# Side-chain changes in a minibinder against ribosomal protein bS6

The target is the bacterial small ribosomal subunit protein bS6.

Target sequence: MQIGGSLRRYQAVLILDPDLEDKALEDFQAGFHKLLKKGKAVNVKELQADVRDMAHSIKKHPRTRFWRVAFDAEPDLIAKLKEEIRHDERLLRQMYLSVAPGQEEESSQEEKNG

Starting binder sequence: DFERLLRYFRQKLKELAAERGFPRAYLSARENDDGDIIFTLYLSRSEAPDSIEDWPKVMIEFDEDDEDAEEDFEFDLEVALEIMAEKYRQ

Folding the sequences together gives this model.
């Protein structure tokens, strides 16, 4: 018999409208962080926040804004996150990755300047 | 045509996953409350059978309102596989 509700490490990969003004982007990001906090996610870490050229347009955007956030959470939070933001016009695509506990490269040579 | 869509993307996932170092891959699908399809990609770095419950997984919604839905989802598969391959690269 297995008893063990441990949190799982997830990554949200959010592909956002590249033309968002700074305030609209900040509002979206703040809203997402609020959802994470409400869902009791911990160990929240931003992994990527940049705009990339795409080999293929997504919804007529040849460039997209990538925002990746890692966090520990119960699995049922993922469905709630998806539902809460799925209709937001700032969001083009959303994906959630699950990785094995303790197997991450998130702390490698990333930016250390605030 | 849900069954056609699932069959097509199962084949596509296997091809793309193998190219990126995931010799085993599985795609499941379910419908959410609004009738939209949610795909879950399960990926394994091992060629030996192991427990799927602990495989890395990616959840992606298929947007039927998108006029390029199939092309955009295929791109989602490629992005997901690139990210997962980078995390599990030796």

All structures and binding effects described here are computed predictions rather than measurements.

1. The E61D/K87E variant likely engages the target more strongly than the starting design. On the binder's third strand, shortening E61 to aspartate moves its salt bridge from target R86 to K82. On the second helix, K87 only grazes the target, whereas E87 hydrogen bonds to target Q11 and pairs with R68. This charge reversal plausibly contributes, although the changes are not tested separately. The variant becomes the parent, the design on which further changes are made.

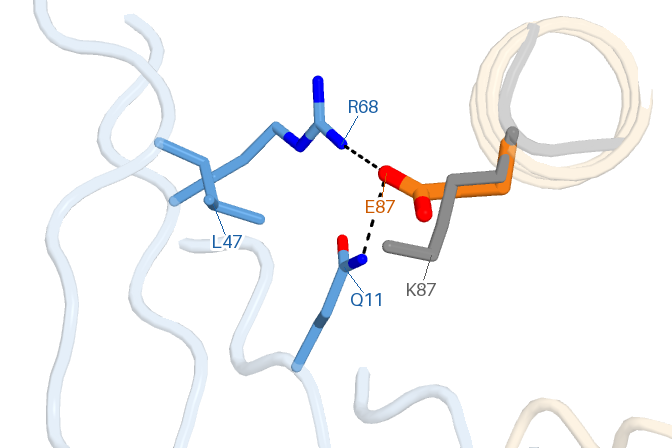
K87E near target Q11, L47 and R68, with the old binder laid onto the new pose; the old side chain is gray, the new one orange and target residues blue. Only one of the repeated predictions is pictured each time, with dashes for its possible hydrogen bonds; the description keeps to bonds found in a majority of the models.

2. For P56E/E78M/E82L, the computed outcome against the parent is negative for binding. Binder M78 and L82 pack against target I58 and M54, but the salt bridge from position 82 to target R52 is lost, and E56 finds no stable partner. The pose shifts, costing binder M59 its backbone hydrogen bond to target Y96 and binder D36 its bridge to R86. The added hydrophobic contact apparently cannot compensate, and the parent stays.

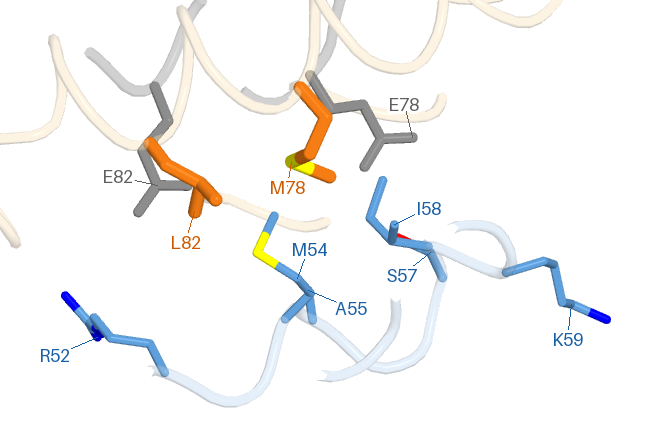
E82L and E78M beside target R52, M54 and I58.

3. Compared with the parent, the binder carrying P56G/V79M/A80E shows a large loss of predicted affinity and is set aside. In the parent, helical V79 rests on target F66 and M95, with A80 just reaching M95. The variant cannot be placed with confidence, so any explanation is tentative: E80 might bury a charge against this nonpolar surface, or G56 might loosen the third strand.

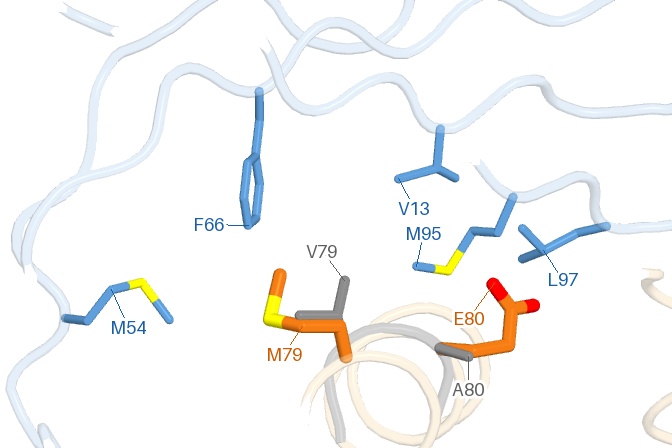
V79M and A80E near target F66, M95 and L97, with the variant laid onto the parent's pose.

4. Relative to the parent, D54N/D61N seems in the models to leave complex formation unaffected. Binder N61 replaces the salt bridge to target K82 with a hydrogen bond, loop residue N54 brushes target A100, and the pose shifts. A neutral polar partner for K82 may therefore suffice. Neither change is kept.

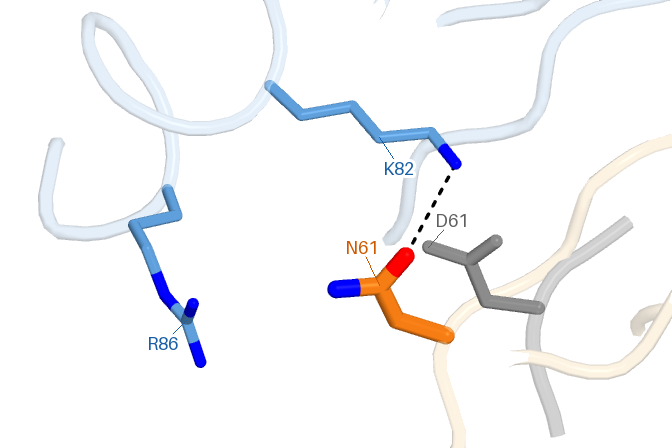
D61N beside target K82 and R86.

5. M59R is predicted to bind more weakly than the parent. Binder M59, on the third strand, lies against target Y10, I78 and Y96 and hydrogen bonds to the Y96 backbone. Arginine retains only glancing contact, and the shifted binder loses its salt bridges to target R86 and R52. A charged side chain appears ill suited to this largely hydrophobic site, so methionine remains.

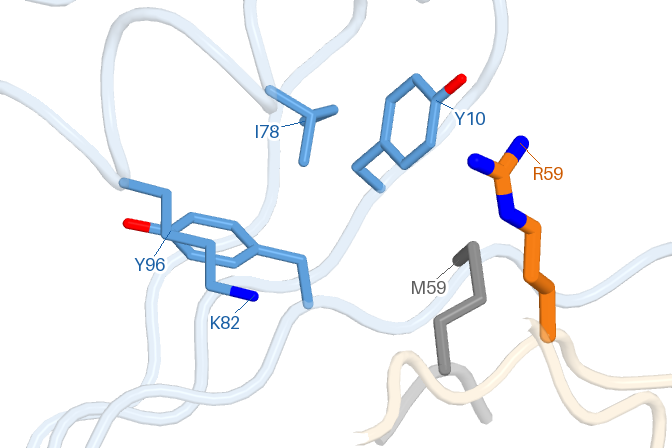
M59R among target Y10, I78, K82 and Y96.

6. The K57Q/D76L/V79E variant's modelled engagement with the target likely intensifies. Binder Q57 preserves the backbone bond to target S98 while removing a positive charge that lay near target R8 in the starting design. L76 gives up a salt bridge to target R93 but still packs against R93 and M95. E79 keeps valine's contacts with target F66 and M95 and, in a shifted pose, takes over the R52 salt bridge from binder E82. Its methylene groups can presumably cover the nonpolar surface while its carboxylate reaches the arginine. All three changes enter the parent, with their individual contributions unresolved.

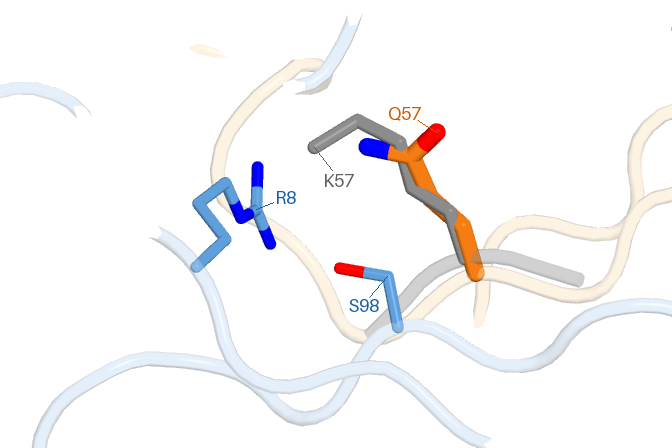
K57Q near target R8 and S98, with the old binder laid onto the new pose.

7. Computed against the parent, R45L/I60F is unfavorable for binding. Binder loop position 45 has no persistent target contact with either residue, and F60 packs against target M95 as I60 does. The contacts do not explain the loss, though an aromatic ring may fit the strand less well than isoleucine. The parent is retained.

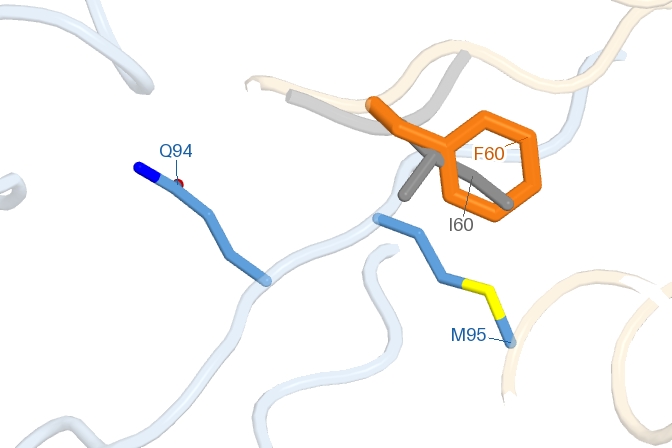
I60F beside target Q94 and M95.

8. The binder carrying W55Q has lower predicted affinity than the parent and is dropped. W55, in the loop before the third strand, only skims target R8 and A100, and glutamine only skims S98. Such faint contacts offer little explanation; the tryptophan may instead support the binder's own loop.

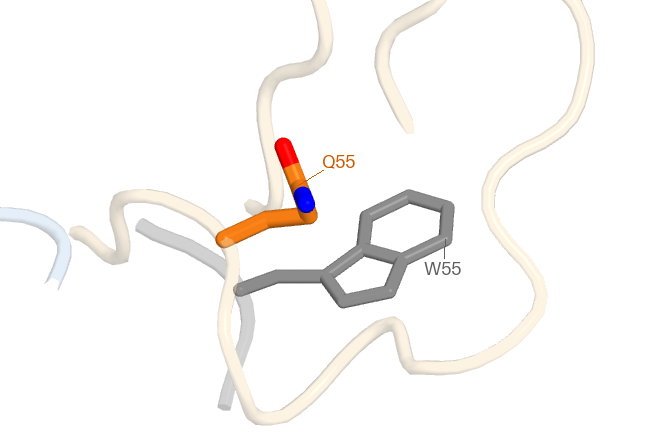
W55Q, with no target residue close enough to be drawn.

9. Relative to the parent, K12A/M59H/D68L is predicted to disfavor complex formation. Binder H59 keeps the backbone bond to target Y96 but no longer packs against Y10 or Y96. On the second helix, L68 loses aspartate's salt bridge to target K60 and its contact with K59, while position 12 stays clear of the target. Either the more polar residue at 59 or the missing acid beside the lysines could be responsible. The parent stands.

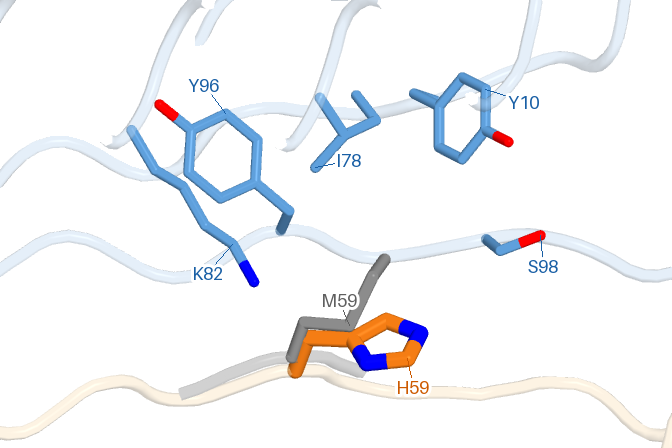
M59H near target Y10, I78 and Y96.

10. I38F/L76M/R89P and the parent are about equivalent in predicted binding. Binder F38, on the second strand, settles against target K82, and M76 adds target I15 to leucine's contacts with R93 and M95. Position 89 makes no lasting contact before or after. Lost interactions, including the salt bridge from binder D34 to target R86, may offset the extra packing. None of the changes is adopted.

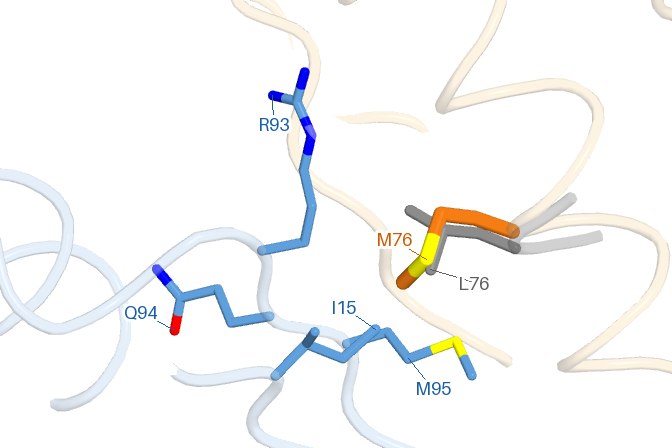
L76M beside target I15, R93 and M95.

11. The D34H/P56S variant is expected to engage the target more firmly. In a binder loop, H34 gives up a salt bridge to target R86 but also removes a negative charge close to target E83. Where P56 simply rests on target A100, serine packs against V99 and hydrogen bonds to the A100 backbone. Reduced repulsion and the new bond are both plausible causes, and the pair is carried forward.

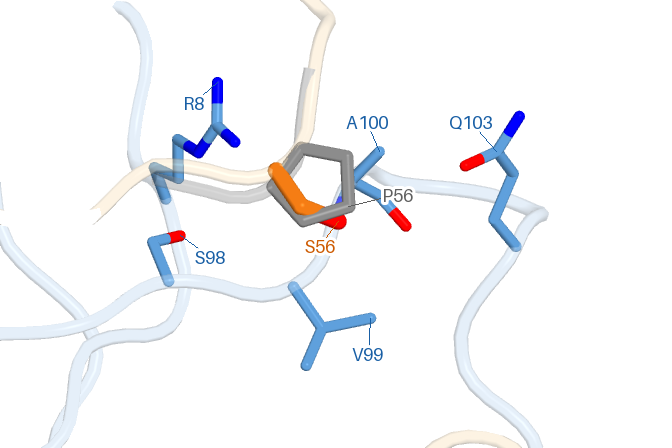
P56S near target S98, V99 and A100.

12. For P49A/E67D, the computed outcome is essentially flat. Binder loop position 49 has no consistent target partner with either residue. The shorter D67 loses glutamate's salt bridge to target K60, and binder E87 loses its bridge to R68, suggesting that neither pairing is indispensable here. The parent is unchanged.

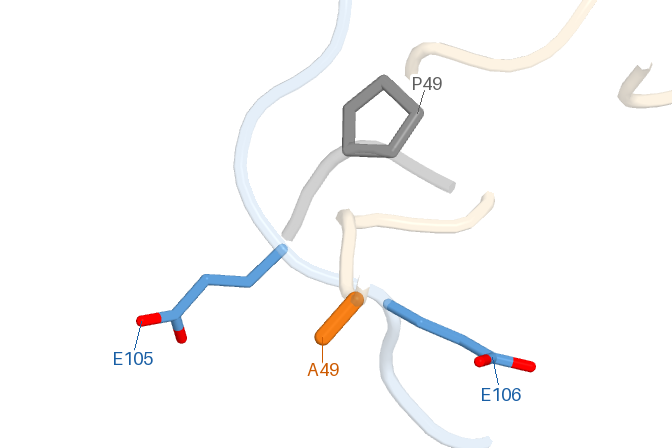
P49A with target E105 and E106, the old binder laid onto the new pose.

13. Compared with the parent, the binder carrying R45I/D66F/A69K loses predicted affinity. Binder I45 gains packing and a backbone hydrogen bond with target Q103. However, F66 abandons the loop's salt bridge to target R93, and K69 places a positive charge beside that same arginine. Exchanging attraction for repulsion probably outweighs the gain, and the variant is discarded.

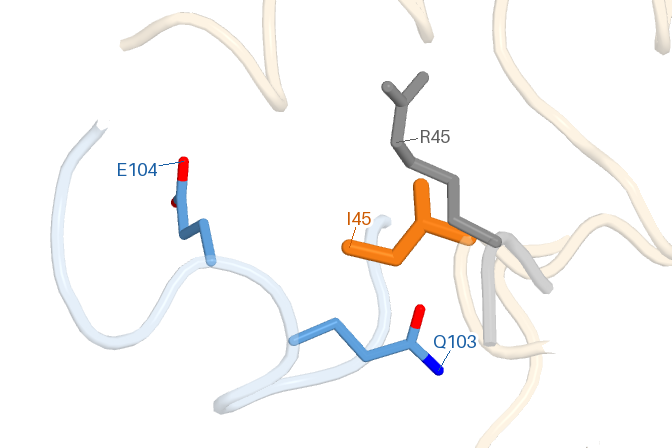
R45I beside target Q103 and E104.

14. M59Q/I60N appears in the models to disfavor complex formation strongly. Binder Q59 keeps the backbone bond to target Y96 and hydrogen bonds to K82, but stops packing against Y10 and Y96. N60 still touches target M95, now with a polar amide, while binder L76 and E79 lose contact with that methionine. Making both strand residues polar probably undermines the hydrophobic center of the interface. The parent stays.

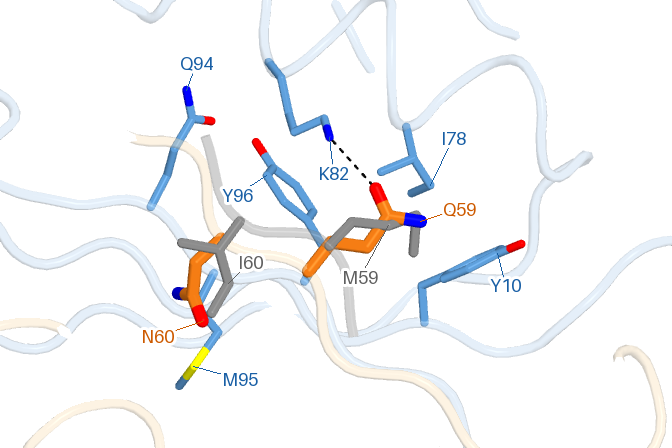
M59Q and I60N near target Y10, K82, M95 and Y96.

15. M59L is predicted to bind about as well as the parent, which is retained. Leucine maintains the backbone bond to target Y96 without reproducing methionine's packing on Y10 and Y96. Since the histidine and glutamine variants also lose that packing and fare worse, nonpolar character may matter more than those exact contacts, although both of those variants carry other changes.

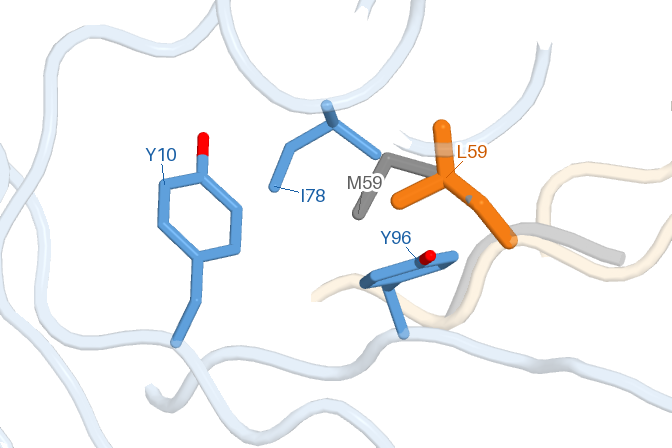
M59L beside target Y10, I78 and Y96.

16. The F75L/E87D variant's modelled engagement with the target likely remains steady. Binder L75 still packs against target M54, H56 and I58, but not F66. D87 keeps glutamate's links to target Q11 and R68, while exchanging contact with V99 for backbone bonding to S107. These conservative changes seem to preserve the chemistry each site needs, but are not carried forward.

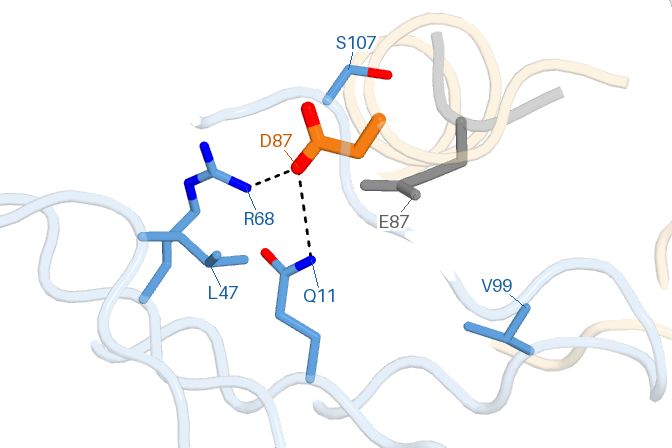
E87D near target Q11, R68, V99 and S107.

17. For Y88T, the computed outcome against the parent is positive for binding. Near the binder's C terminus, threonine keeps tyrosine's packing on target V99 but loses its contacts with Q103. Its neighbors gain hydrogen bonds: binder E87 to the backbone of target E105, and binder R89 to the backbones of G102 and Q103. The smaller side chain may let the two chains approach more closely. This variant becomes the parent.

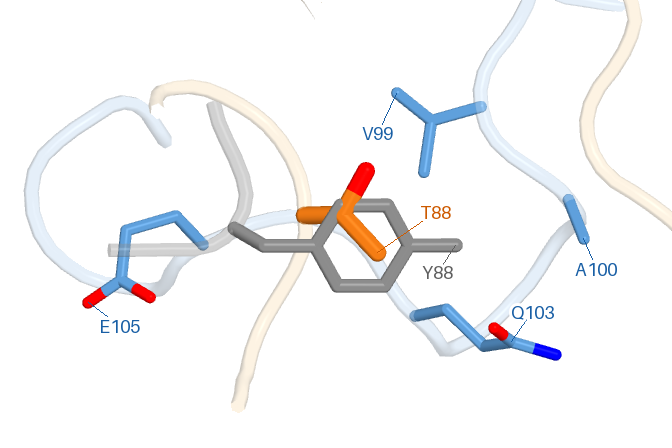
Y88T among target V99, A100, Q103 and E105.

18. The binder carrying Q57L/I83K shows no appreciable change in predicted affinity. Binder L57 keeps the backbone bond to target S98 and adds packing against R8. K83 still lies on target L97, as isoleucine does, but brings a like charge close to R68. A gain and a penalty may cancel, or both may be small. The parent is kept.

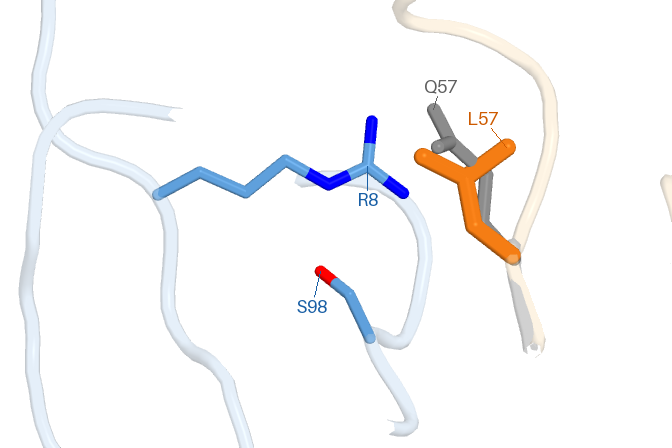
Q57L beside target R8 and S98.

19. Relative to the parent, D68E/F75L is predicted to leave complex formation largely unaffected. Binder E68 lies against target K59 and K60 without aspartate's salt bridge, and binder E67 also loses its bridge to K60. L75 stays on target M54 and I58 and exchanges F66 for H56, again suggesting tolerance for a smaller hydrophobic residue. Neither change is retained.

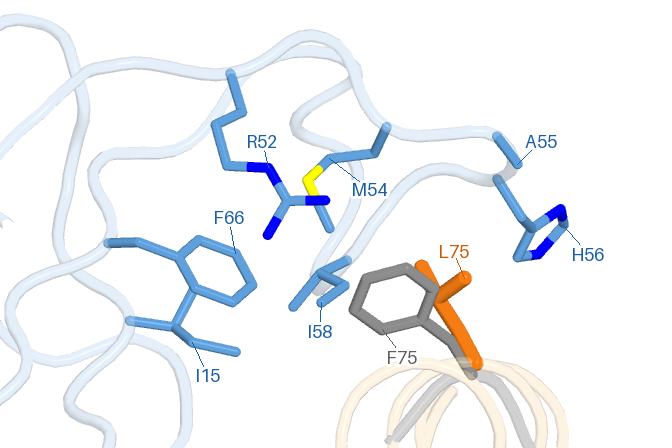
F75L near target M54, H56, I58 and F66.

The best design overall comes from trial 17 and carries D34H/P56S/K57Q/E61D/D76L/V79E/K87E/Y88T. Its interface is modelled with confidence, and its predicted binding is far better than that of the starting design.

Final binder sequence: DFERLLRYFRQKLKELAAERGFPRAYLSARENDHGDIIFTLYLSRSEAPDSIEDWSQVMIDFDEDDEDAEEDFEFLLEEALEIMAEETRQ

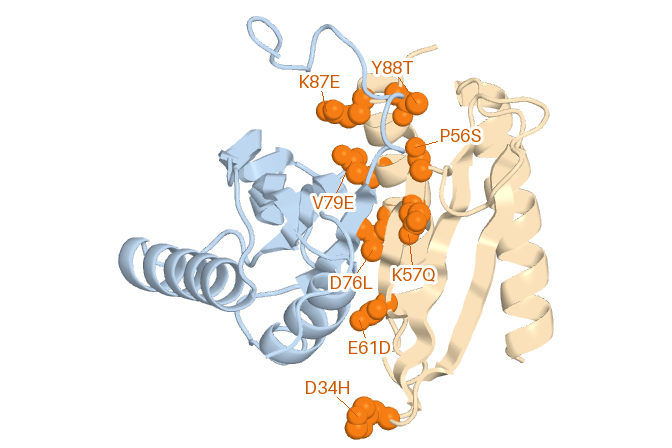
The final complex, with the target pale blue, the binder pale orange and side chains that differ from the start as orange spheres.

The predictions favor a binder whose third strand pairs through positions 57 and 59 with the backbones of target S98 and Y96, supported by nonpolar side chains: methionine or leucine at 59 and isoleucine at 60. On the second helix, hydrophobic residues at 75, 76, 80 and 84 cover target M54, I58, F66, M95 and L97.

Around this center, the models favor acids facing the target's basic residues: binder D36 with R86, D61 with K82, D66 and D72 with R93, D68 with K60, E79 with R52, and E87 with R68. Individual bridges can sometimes be spared. Near target V99 to E105, the preferred design retains W55 and uses small hydroxyl-bearing residues at 56 and 88.

The clearest substitutions to avoid are arginine at binder position 59 and glutamine at 55, each predicted to weaken binding on its own. Evidence from combined changes also argues against making 59 and 60 polar together, replacing the acids at 66, 68 or 82 with hydrophobic residues, placing lysine near target R93 and, more tentatively, introducing phenylalanine at 60 or a charge at 80.